The target is a MerR family transcriptional regulator from Bacillota.

Target sequence: MQIGEKIRKKRISAGIKLIEIAKQTGYSQSYISQIERGIVNPSVVAMQKIADSFGLPTAYFFESSNPVTTSPDITGIVRKRERKGLLYPGSNIIYQLLSPDLQGKIEFLNITAPPGSSTGDEPFIHEGQEWGVILKGTMEIWVKDVRYILEEGDSITFDSSHPHRWTNCGHNELIAVWVVTPPSF

Starting nanobody, numbered sequentially along the chain: QVQLQESGGGLVQAGGSLRLSCAASGRTFSVNVMGWFRQAPGKEREFVAAIFWLTGVTKYVDSVKGRFTISRDNSKNTVYLEMNSLKPEDTAVYYCGAGRASYYLAVSVGAYKYWGQGTQVTVSS

Modelled complex:
């Protein structure tokens, strides 16, 4: 159920060599191997590049799954206790899916991040749009190399193709609601 | 950095078949997906099919499912589109594209940085 095991299993079942993923992602064969063996925890960006090489959603590798699935013809309630968690490797940032799954047009998230948590130095880049609102705490966010400080009640909207990354720069837990279309995970 | 050359277009009667080829050269490791798009006169270029280079995962527009098959040959850096049961509405210039895309965005023209010159497919009734 570990992320590295899922990557290795998929790579081998598809007949793909480490060198091929390395060329596609720009990472070394050694780094990919260390990820597969659980020696190194990859960033979300690294996982996105690996998933792109497979032609798979990034969430394929993160979900060990508490799915709440509804018919597309009925209202999709997600109870707080039944949210799917997406673990961000190498940090204590918790992403919880507020929509039933990632099959629709929108990725709808609750984000919880302890003080000092960061998405890392490598920015997210993906096509689409994002909306976020801060419910508690303070977020430092960079969009296209411009730094913003968002406090409780502040919201932001931006084009996801611009490089973006963020940190909890405050002394308290950060809680935010985030929307992405199309899904990036 | 990546060059694409299409071939295989032509005139065919409705119900007939054609096979398009797209040979890729240059720094092909810089792209993860190749696809076919088509453009009819007076219309925008629309998605037809895509294939992810390493896994062979495919995507198709609904109107061609069951009739068209995208495939690739690793040894030749070539992508094929086998088009069966052709209809007059399939008439268009077909373009081969290559780019970097997530699973979700492989259907988007904007994900494809490199394009061939196009090959005409004409389906007569």
């Amino acid at each position: 159920m570990q992320i590295g095991e899922k990557i290795r299993k998929k790579r081998i079942s598809a007949g793909i060599k480490l060198i091929e993923i390395a060329k596609q992602t720009g990472y070394s064969q050694s780094y990919i191997s260390q990820i597969e063996r659980g020696i190194v925890n990859p960033s979300v960006v690294a996982m996105q590049k690996i998933a792109d090489s497979f032609g798979l959603p990034t969430a394929y590798f993160f979900e060990s799954s508490n799915p709440v699935t509804t018919s597309p013809d009925i209202t999709g309630i997600v109870r707080k206790r039944e949210r799917k968690g997406l673990l961000y490797p190498g940090s204590n940032i918790i992403y919880q899916l507020l929509s039933p799954d990632l099959q629709g047009k929108i990725e709808f998230l609750n984000i919880t991040a302890p003080p000092g948590s960061s998405t890392g130095d490598e920015p997210f880049i993906h096509e689409g749009q994002e909306w976020g609102v801060i419910l508690k705490g303070t977020m430092e966010i960079w969009v296209k190399d411009v730094r913003y400080i968002l406090e409780e009640g502040d919201s932001i909207t931006f084009d996801s193709s611009h490089p973006h990354r963020w940190t909890n720069c405050g002394h308290n837990e950060l809680i935010a609601v985030w929307v992405v279309t199309p899904p990036s995970f | 950095q990546v060059q694409l050359q299409e071939s295989g277009g032509g005139l065919v009667q409705a119900g007939g078949s054609l096979r398009l080829s797209c040979a890729a050269s240059g720094r092909t490791f810089s792209v993860n997906v190749m696809g076919w798009f088509r453009q009819a006169p007076g219309k925008e270029r629309e998605f037809v099919a895509a294939i992810f280079w390493l896994t062979g995962v495919t995507k198709y527009v609904d109107s061609v499912k069951g009739r068209f098959t995208i495939s690739r040959d690793n040894s030749k850096n070539t992508v094929y589109l086998e088009m069966n049961s052709l209809k007059p509405e399939d008439t268009a210039v077909y373009y081969c594209g290559a780019g970097r895309a997530s699973y979700y965005l492989a259907v988007s023209v904007g994900a494809y940085k490199y394009w061939g010159q196009g090959t005409q497919v004409t389906v007569s009734s």

Every statement about binding here, like every structure, comes from a prediction of the interface and not from a measurement.

## Variant 1: positions 52 and 100

The nanobody takes two mutations, phenylalanine 52 to tryptophan in CDR2 and arginine 100 to lysine in CDR3. Phe52 rests against the target's Gly55, and Arg100 hydrogen bonds to the backbone of target Gln24.

The variant ranks higher than the starting design and becomes the current lead. Trp52 keeps the Gly55 contact, reaches target Phe54 and hydrogen bonds to the backbone of target Asp52, while Lys100 preserves the Gln24 bond. The indole offers a broader face and an NH donor that phenylalanine lacks, which may explain the gain, although neither mutation is tested alone.

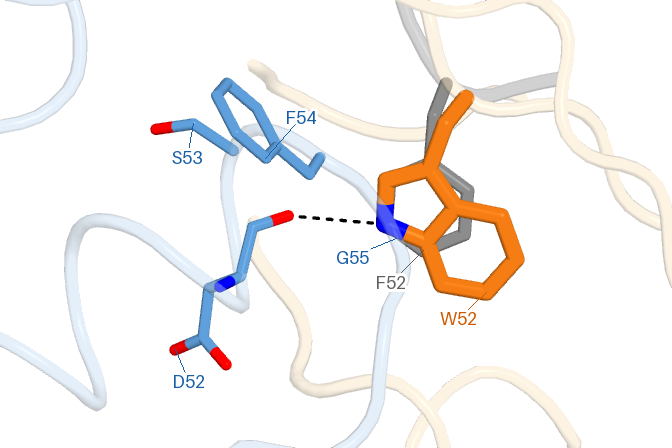
Phenylalanine 52 (gray) to tryptophan (orange), with target Asp52, Ser53, Phe54 and Gly55 in blue. Here and below, any dashes link polar atoms that lie close in one sampled model; a bond that most other predictions lack is treated as absent in the text.

## Variant 2: positions 30, 102, 104 and 110

Serine 30 to isoleucine in CDR1 is combined with serine 102 to asparagine, tyrosine 104 to histidine and glycine 110 to arginine in CDR3. Tyr104 lies against target Pro57, Pro182 and Pro183. Ser102 only grazes target Asp52, Gly110 grazes target Glu127, and Ser30 has no lasting contact.

Together these mutations are predicted to stabilize the complex, and all four are carried forward. His104 sits against target Leu102 and Pro183 and hydrogen bonds to the backbone of Phe185. Asn102 brushes target Asp52, Pro183 and Ser184, while Ile30 and Arg110 make no steady contact. A more polar fit to the target's C-terminal loop may help, but the credit cannot be divided.

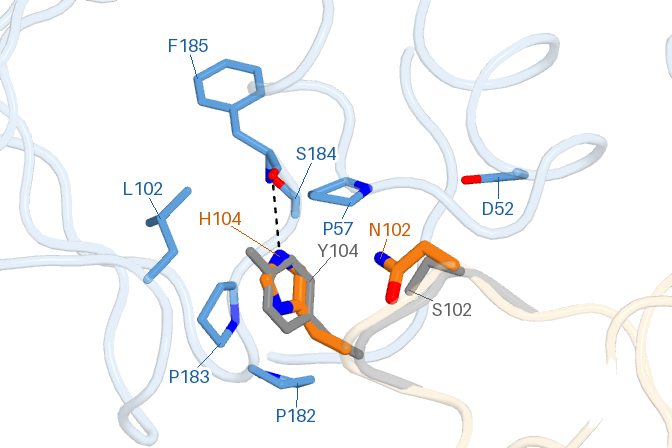
Tyrosine 104 to histidine and serine 102 to asparagine, with target Asp52, Pro57, Leu102 and Pro182 through Phe185.

## Variant 3: position 105

The only mutation is leucine 105 to serine in CDR3, where the leucine lies against target Glu127.

This variant ranks higher and takes over as the current lead. Ser105 still touches Glu127, and the nanobody's Arg110 now settles against that glutamate too and forms a salt bridge with target Asp159. A small polar residue probably suits the acidic neighbor better than leucine does, and may leave room for the arginine to approach.

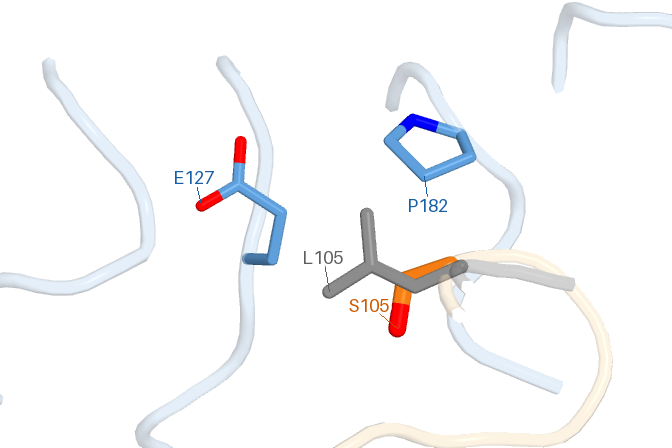
Leucine 105 to serine, with target Glu127 and Pro182.

## Variant 4: positions 32, 52, 103 and 108

The mutations span all three CDRs: asparagine 32 to histidine, tryptophan 52 to phenylalanine, tyrosine 103 to glutamate and serine 108 to arginine. Asn32 and Trp52 both hydrogen bond to the backbone of target Asp52. Tyr103 covers target Gly55, Leu56 and Pro57, and Ser108 just reaches target Glu127.

The combination ranks far lower, so the current lead stands. His32 bonds to the target's Gln24 backbone instead, Phe52 keeps only Gly55, and Glu103 keeps only Pro57. His104 also loses target Leu102. Arg108 adds a salt bridge to Glu127 and contact with Pro182, but the lost Asp52 bonds and reduced loop coverage plausibly outweigh these.

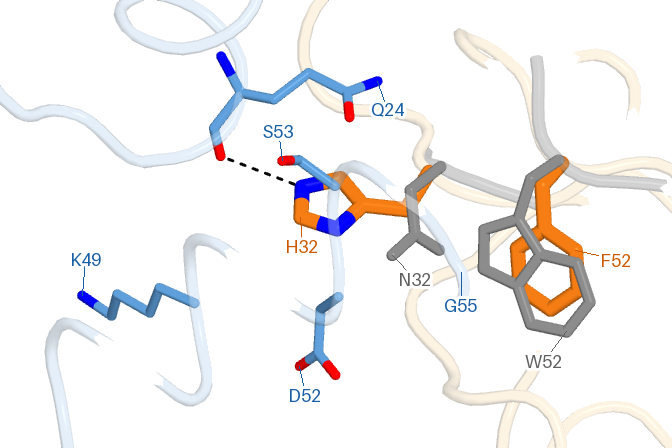
Asparagine 32 to histidine and tryptophan 52 to phenylalanine, with target Gln24, Lys49, Asp52, Ser53 and Gly55.

## Variant 5: position 103

Tyrosine 103 to arginine replaces the CDR3 ring that lies across target Gly55, Leu56 and Pro57.

The change is predicted to destabilize the complex and is dropped. Arg103 reaches Gly55 and Pro57 but misses Leu56, although Trp52 picks up target Phe54. A flexible, charged chain is probably a poorer match for this nonpolar stretch than a flat ring.

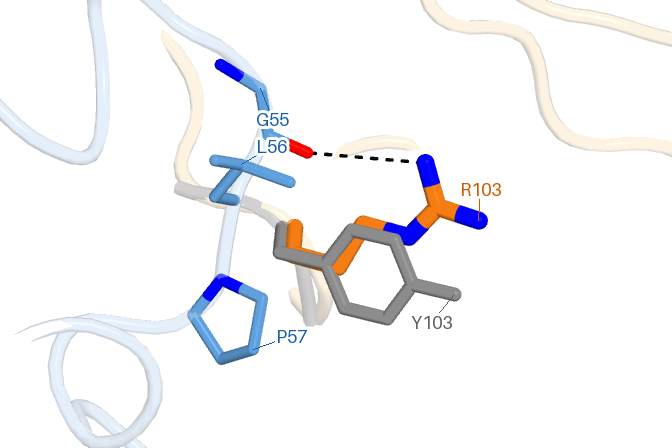
Tyrosine 103 to arginine, with target Gly55, Leu56 and Pro57.

## Variant 6: position 57

In CDR2, valine 57 to isoleucine extends a side chain that lightly touches target Phe54 and Gly55.

The ranking is about the same, and valine stays. Ile57 meets target Leu56 and Trp52 gains Phe54, but the added contact brings no clear predicted benefit.

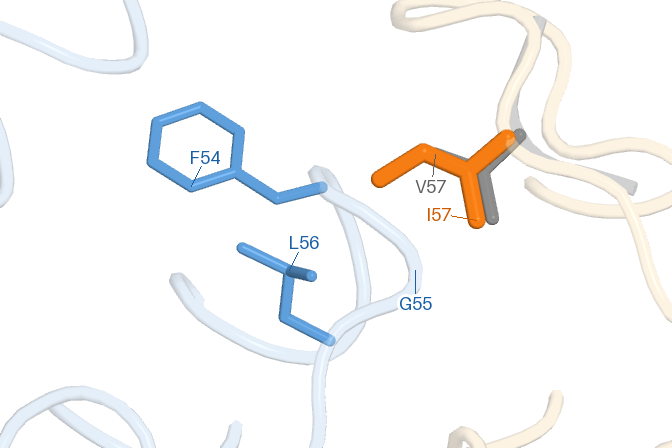
Valine 57 to isoleucine, with target Phe54, Gly55 and Leu56.

## Variant 7: position 105

Serine 105 to valine puts a branched, nonpolar group where the serine meets target Glu127.

Valine ranks lower, and the current lead keeps serine. Val105 touches both Glu127 and target Pro182, and Lys100 regains a bond to the Gln24 backbone, yet Arg110 loses its salt bridge to target Asp159. As with leucine, a larger hydrophobic residue here seems to hinder the nearby charge pairing.

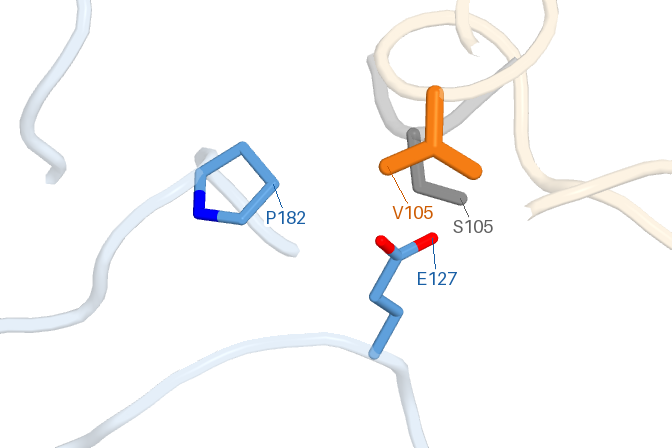
Serine 105 to valine, with target Glu127 and Pro182.

## Variant 8: position 108

Serine 108 to histidine enlarges a CDR3 residue that has only glancing contact with target Glu127.

Predicted stability is essentially unchanged, and the mutation is not kept. His108 leans on target Pro182, which suggests that there is room for a ring here but little to gain from it.

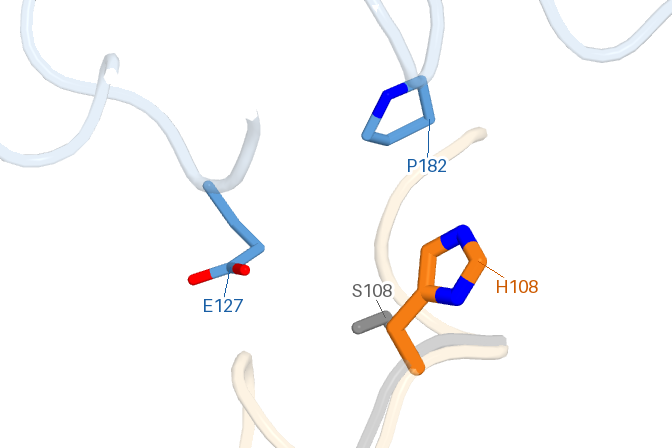
Serine 108 to histidine, with target Glu127 and Pro182.

## Variant 9: positions 55 and 103

Threonine 55 to isoleucine in CDR2 is paired with tyrosine 103 to tryptophan. Thr55 touches target Phe54 and hydrogen bonds to its backbone, while Tyr103 spans target Gly55 through Pro57.

The pair ranks lower than the current lead and is set aside. Ile55 contacts target Ala14, Ile16 and Phe54 but has no hydroxyl for the hydrogen bond, and Trp103 touches only Pro57. Either loss could account for the decline.

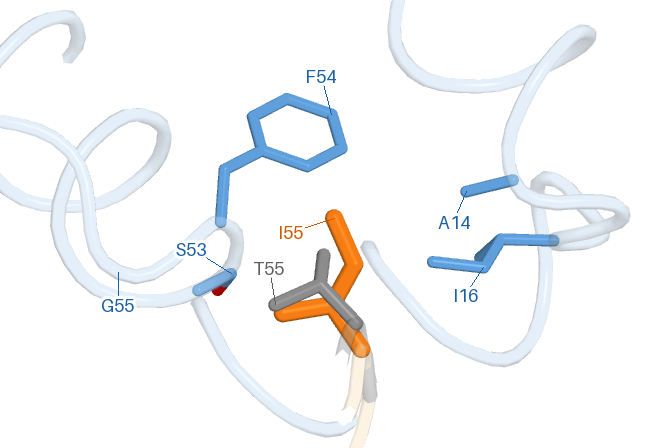
Threonine 55 to isoleucine, with target Ala14, Ile16 and Ser53 through Gly55.

## Variant 10: position 108

Serine 108 to asparagine places an amide where the serine skims target Glu127.

The variant ranks about level with the current lead, which is retained. Asn108 hydrogen bonds to Glu127, but at the rim of an interface such a bond may do little more than replace one with water.

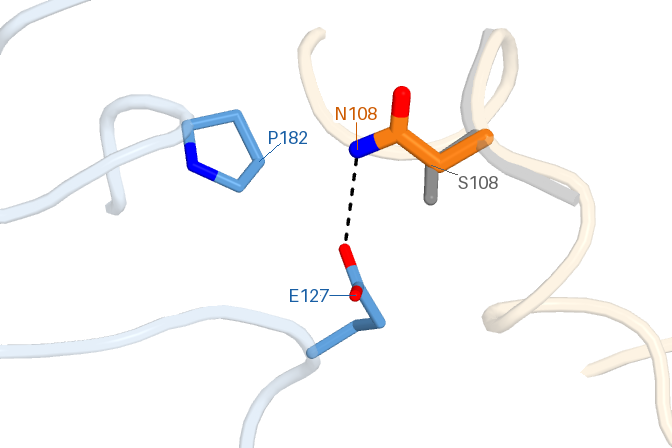
Serine 108 to asparagine, with target Glu127 and Pro182.

## Variant 11: position 104

Histidine 104 to tyrosine restores the starting residue at a CDR3 site that touches target Leu102 and Pro183.

The ranking hardly moves, and histidine remains. Tyr104 holds those contacts and adds target Pro57 and Phe185. Either ring appears to serve, so histidine is not essential to the current lead's predicted advantage.

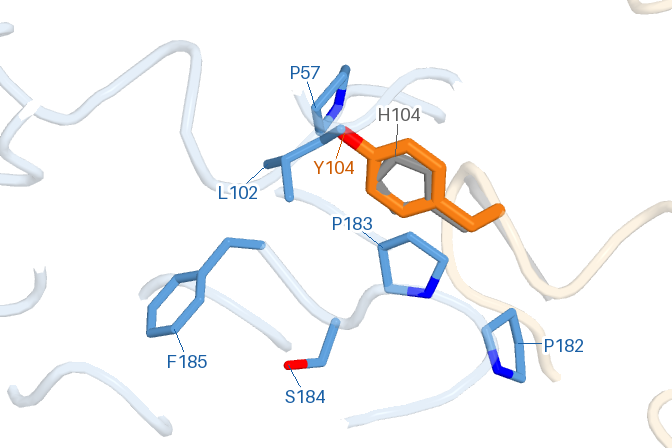
Histidine 104 to tyrosine, with target Pro57, Leu102 and Pro182 through Phe185.

## Variant 12: positions 102 and 110

CDR3 receives asparagine 102 to phenylalanine and arginine 110 to tyrosine. In the current lead, Asn102 hydrogen bonds to the backbone of target Pro183, and Arg110 forms salt bridges with target Glu127 and Asp159.

This variant ranks far lower and is discarded. Its placement on the target is too uncertain for new contacts to be read. Removing both the amide and the positive charge is a plausible cause, but their shares are unknown.

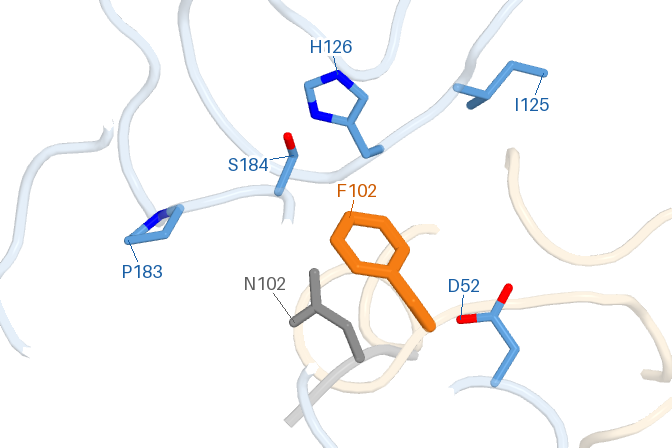
Asparagine 102 to phenylalanine, with target Asp52, Ile125, His126, Pro183 and Ser184.

## Variant 13: positions 31, 103, 105 and 108

Valine 31 to threonine in CDR1 joins tyrosine 103 to isoleucine, serine 105 to threonine and serine 108 to threonine. The Val31 backbone bonds to target Gln24, and Tyr103 covers target Gly55 through Pro57. Ser105 contacts target Glu127, which Ser108 only brushes.

The set is predicted to destabilize the complex, and none of it is kept. Thr31 and Ile103 retain their predecessors' partners, Thr105 adds target Pro182, and Thr108 has no steady contact. These contacts do not explain the drop, though losing the ring at 103 or adding a branch at 105 would fit the earlier single mutations.

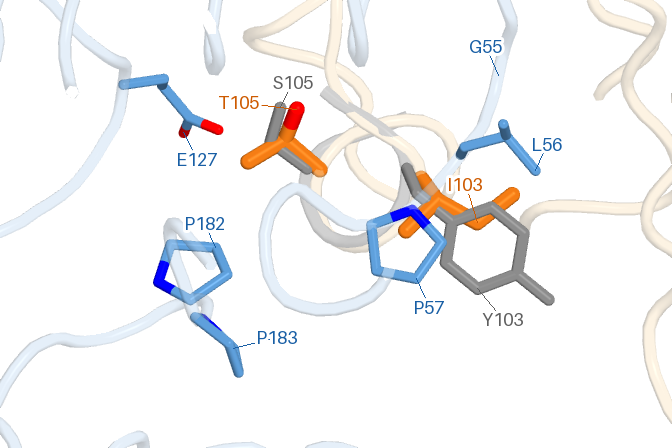
Tyrosine 103 to isoleucine and serine 105 to threonine, with target Gly55 through Pro57, Glu127, Pro182 and Pro183.

## Variant 14: positions 32 and 108

The mutations are asparagine 32 to serine in CDR1 and serine 108 to isoleucine in CDR3. Asn32 bonds to the backbone of target Asp52, and Ser108 sits at the edge of target Glu127.

A large destabilization is predicted, leaving the current lead in place. Ser32 loses the hydrogen bond, and Ile108 lies against target Ile125, His126 and Ser161. Elsewhere, Asn102 loses its bond to Pro183, His104 leaves Leu102 and Arg110 no longer rests on Glu127. New contacts, including a salt bridge from the nanobody's Lys59 to Glu127, do not compensate. The interface appears to shift, and either mutation could be responsible.

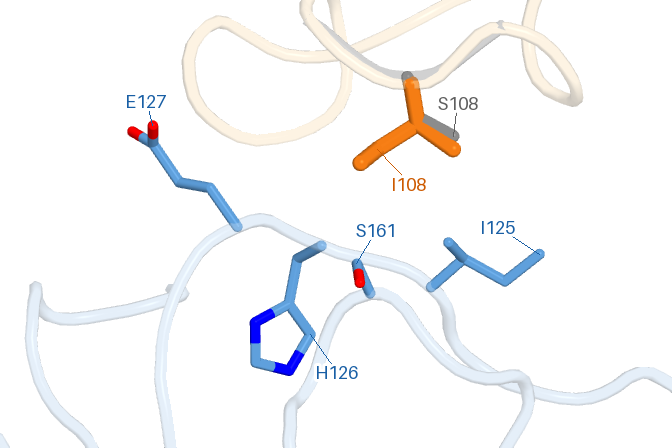
Serine 108 to isoleucine, with the old binder laid onto the new pose beside target Ile125, His126, Glu127 and Ser161.

## Variant 15: positions 103 and 104

Tyrosine 103 to threonine and histidine 104 to methionine replace neighboring CDR3 rings. Tyr103 lies over target Gly55 through Pro57, and His104 meets target Leu102 and Pro183.

The result ranks lower and is not adopted. Thr103 keeps Gly55 and Leu56 but loses Pro57, while Met104 trades Leu102 for Pro182. Rings probably fit these proline-containing loops better, though the two effects are not separated.

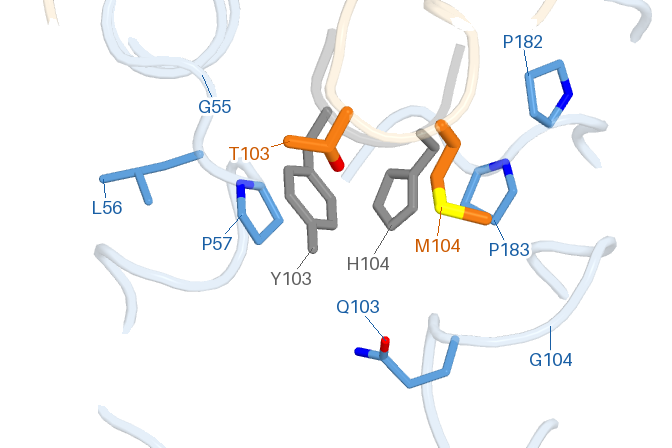
Histidine 104 to methionine and tyrosine 103 to threonine, with target Gly55 through Pro57, Gln103, Gly104, Pro182 and Pro183.

## The final design and what the predictions favor

The best design overall is variant 3: QVQLQESGGGLVQAGGSLRLSCAASGRTFIVNVMGWFRQAPGKEREFVAAIWWLTGVTKYVDSVKGRFTISRDNSKNTVYLEMNSLKPEDTAVYYCGAGKANYHSAVSVRAYKYWGQGTQVTVSS

It carries Ile30, Trp52, Lys100, Asn102, His104, Ser105 and Arg110 as its mutations. It ranks far higher than the starting nanobody, and its interface is predicted with moderate confidence.

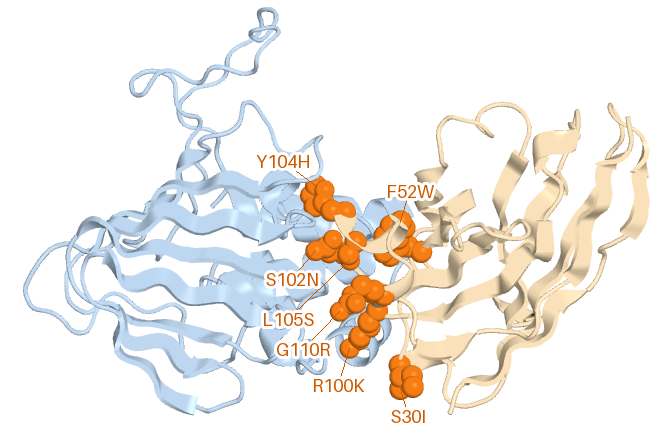
The whole final complex, with the target in pale blue, the nanobody in pale orange and the side chains that differ from the start as orange spheres.

In CDR1 and CDR2, the predictions favor side chains that can hydrogen bond to the target's backbone: Asn32 and Trp52 to target Asp52, and Thr55 to target Phe54. Alongside them, the nanobody's Val31 backbone bonds to target Gln24, and its Leu54, never varied, rests on target Ile16, Glu20 and Ser53.

In CDR3, they favor tyrosine at 103 across target Gly55 through Pro57, and either histidine or tyrosine at 104 against target Leu102 and Pro183. They also favor a small serine at 105, together with Arg110 pairing with target Glu127 and Asp159 and Asn102 bonding to the Pro183 backbone. Isoleucine at 57 and histidine or asparagine at 108 are tolerated without clear gain.

The clearest things to avoid, from single mutations, are arginine at 103 and leucine or valine at 105. Combined mutations also argue, less directly, against other replacements of Tyr103 and against giving up the hydrogen bonds or charge at 32, 52, 55, 102 and 110. In these predictions, extra hydrophobic contact does not make up for losing such interactions.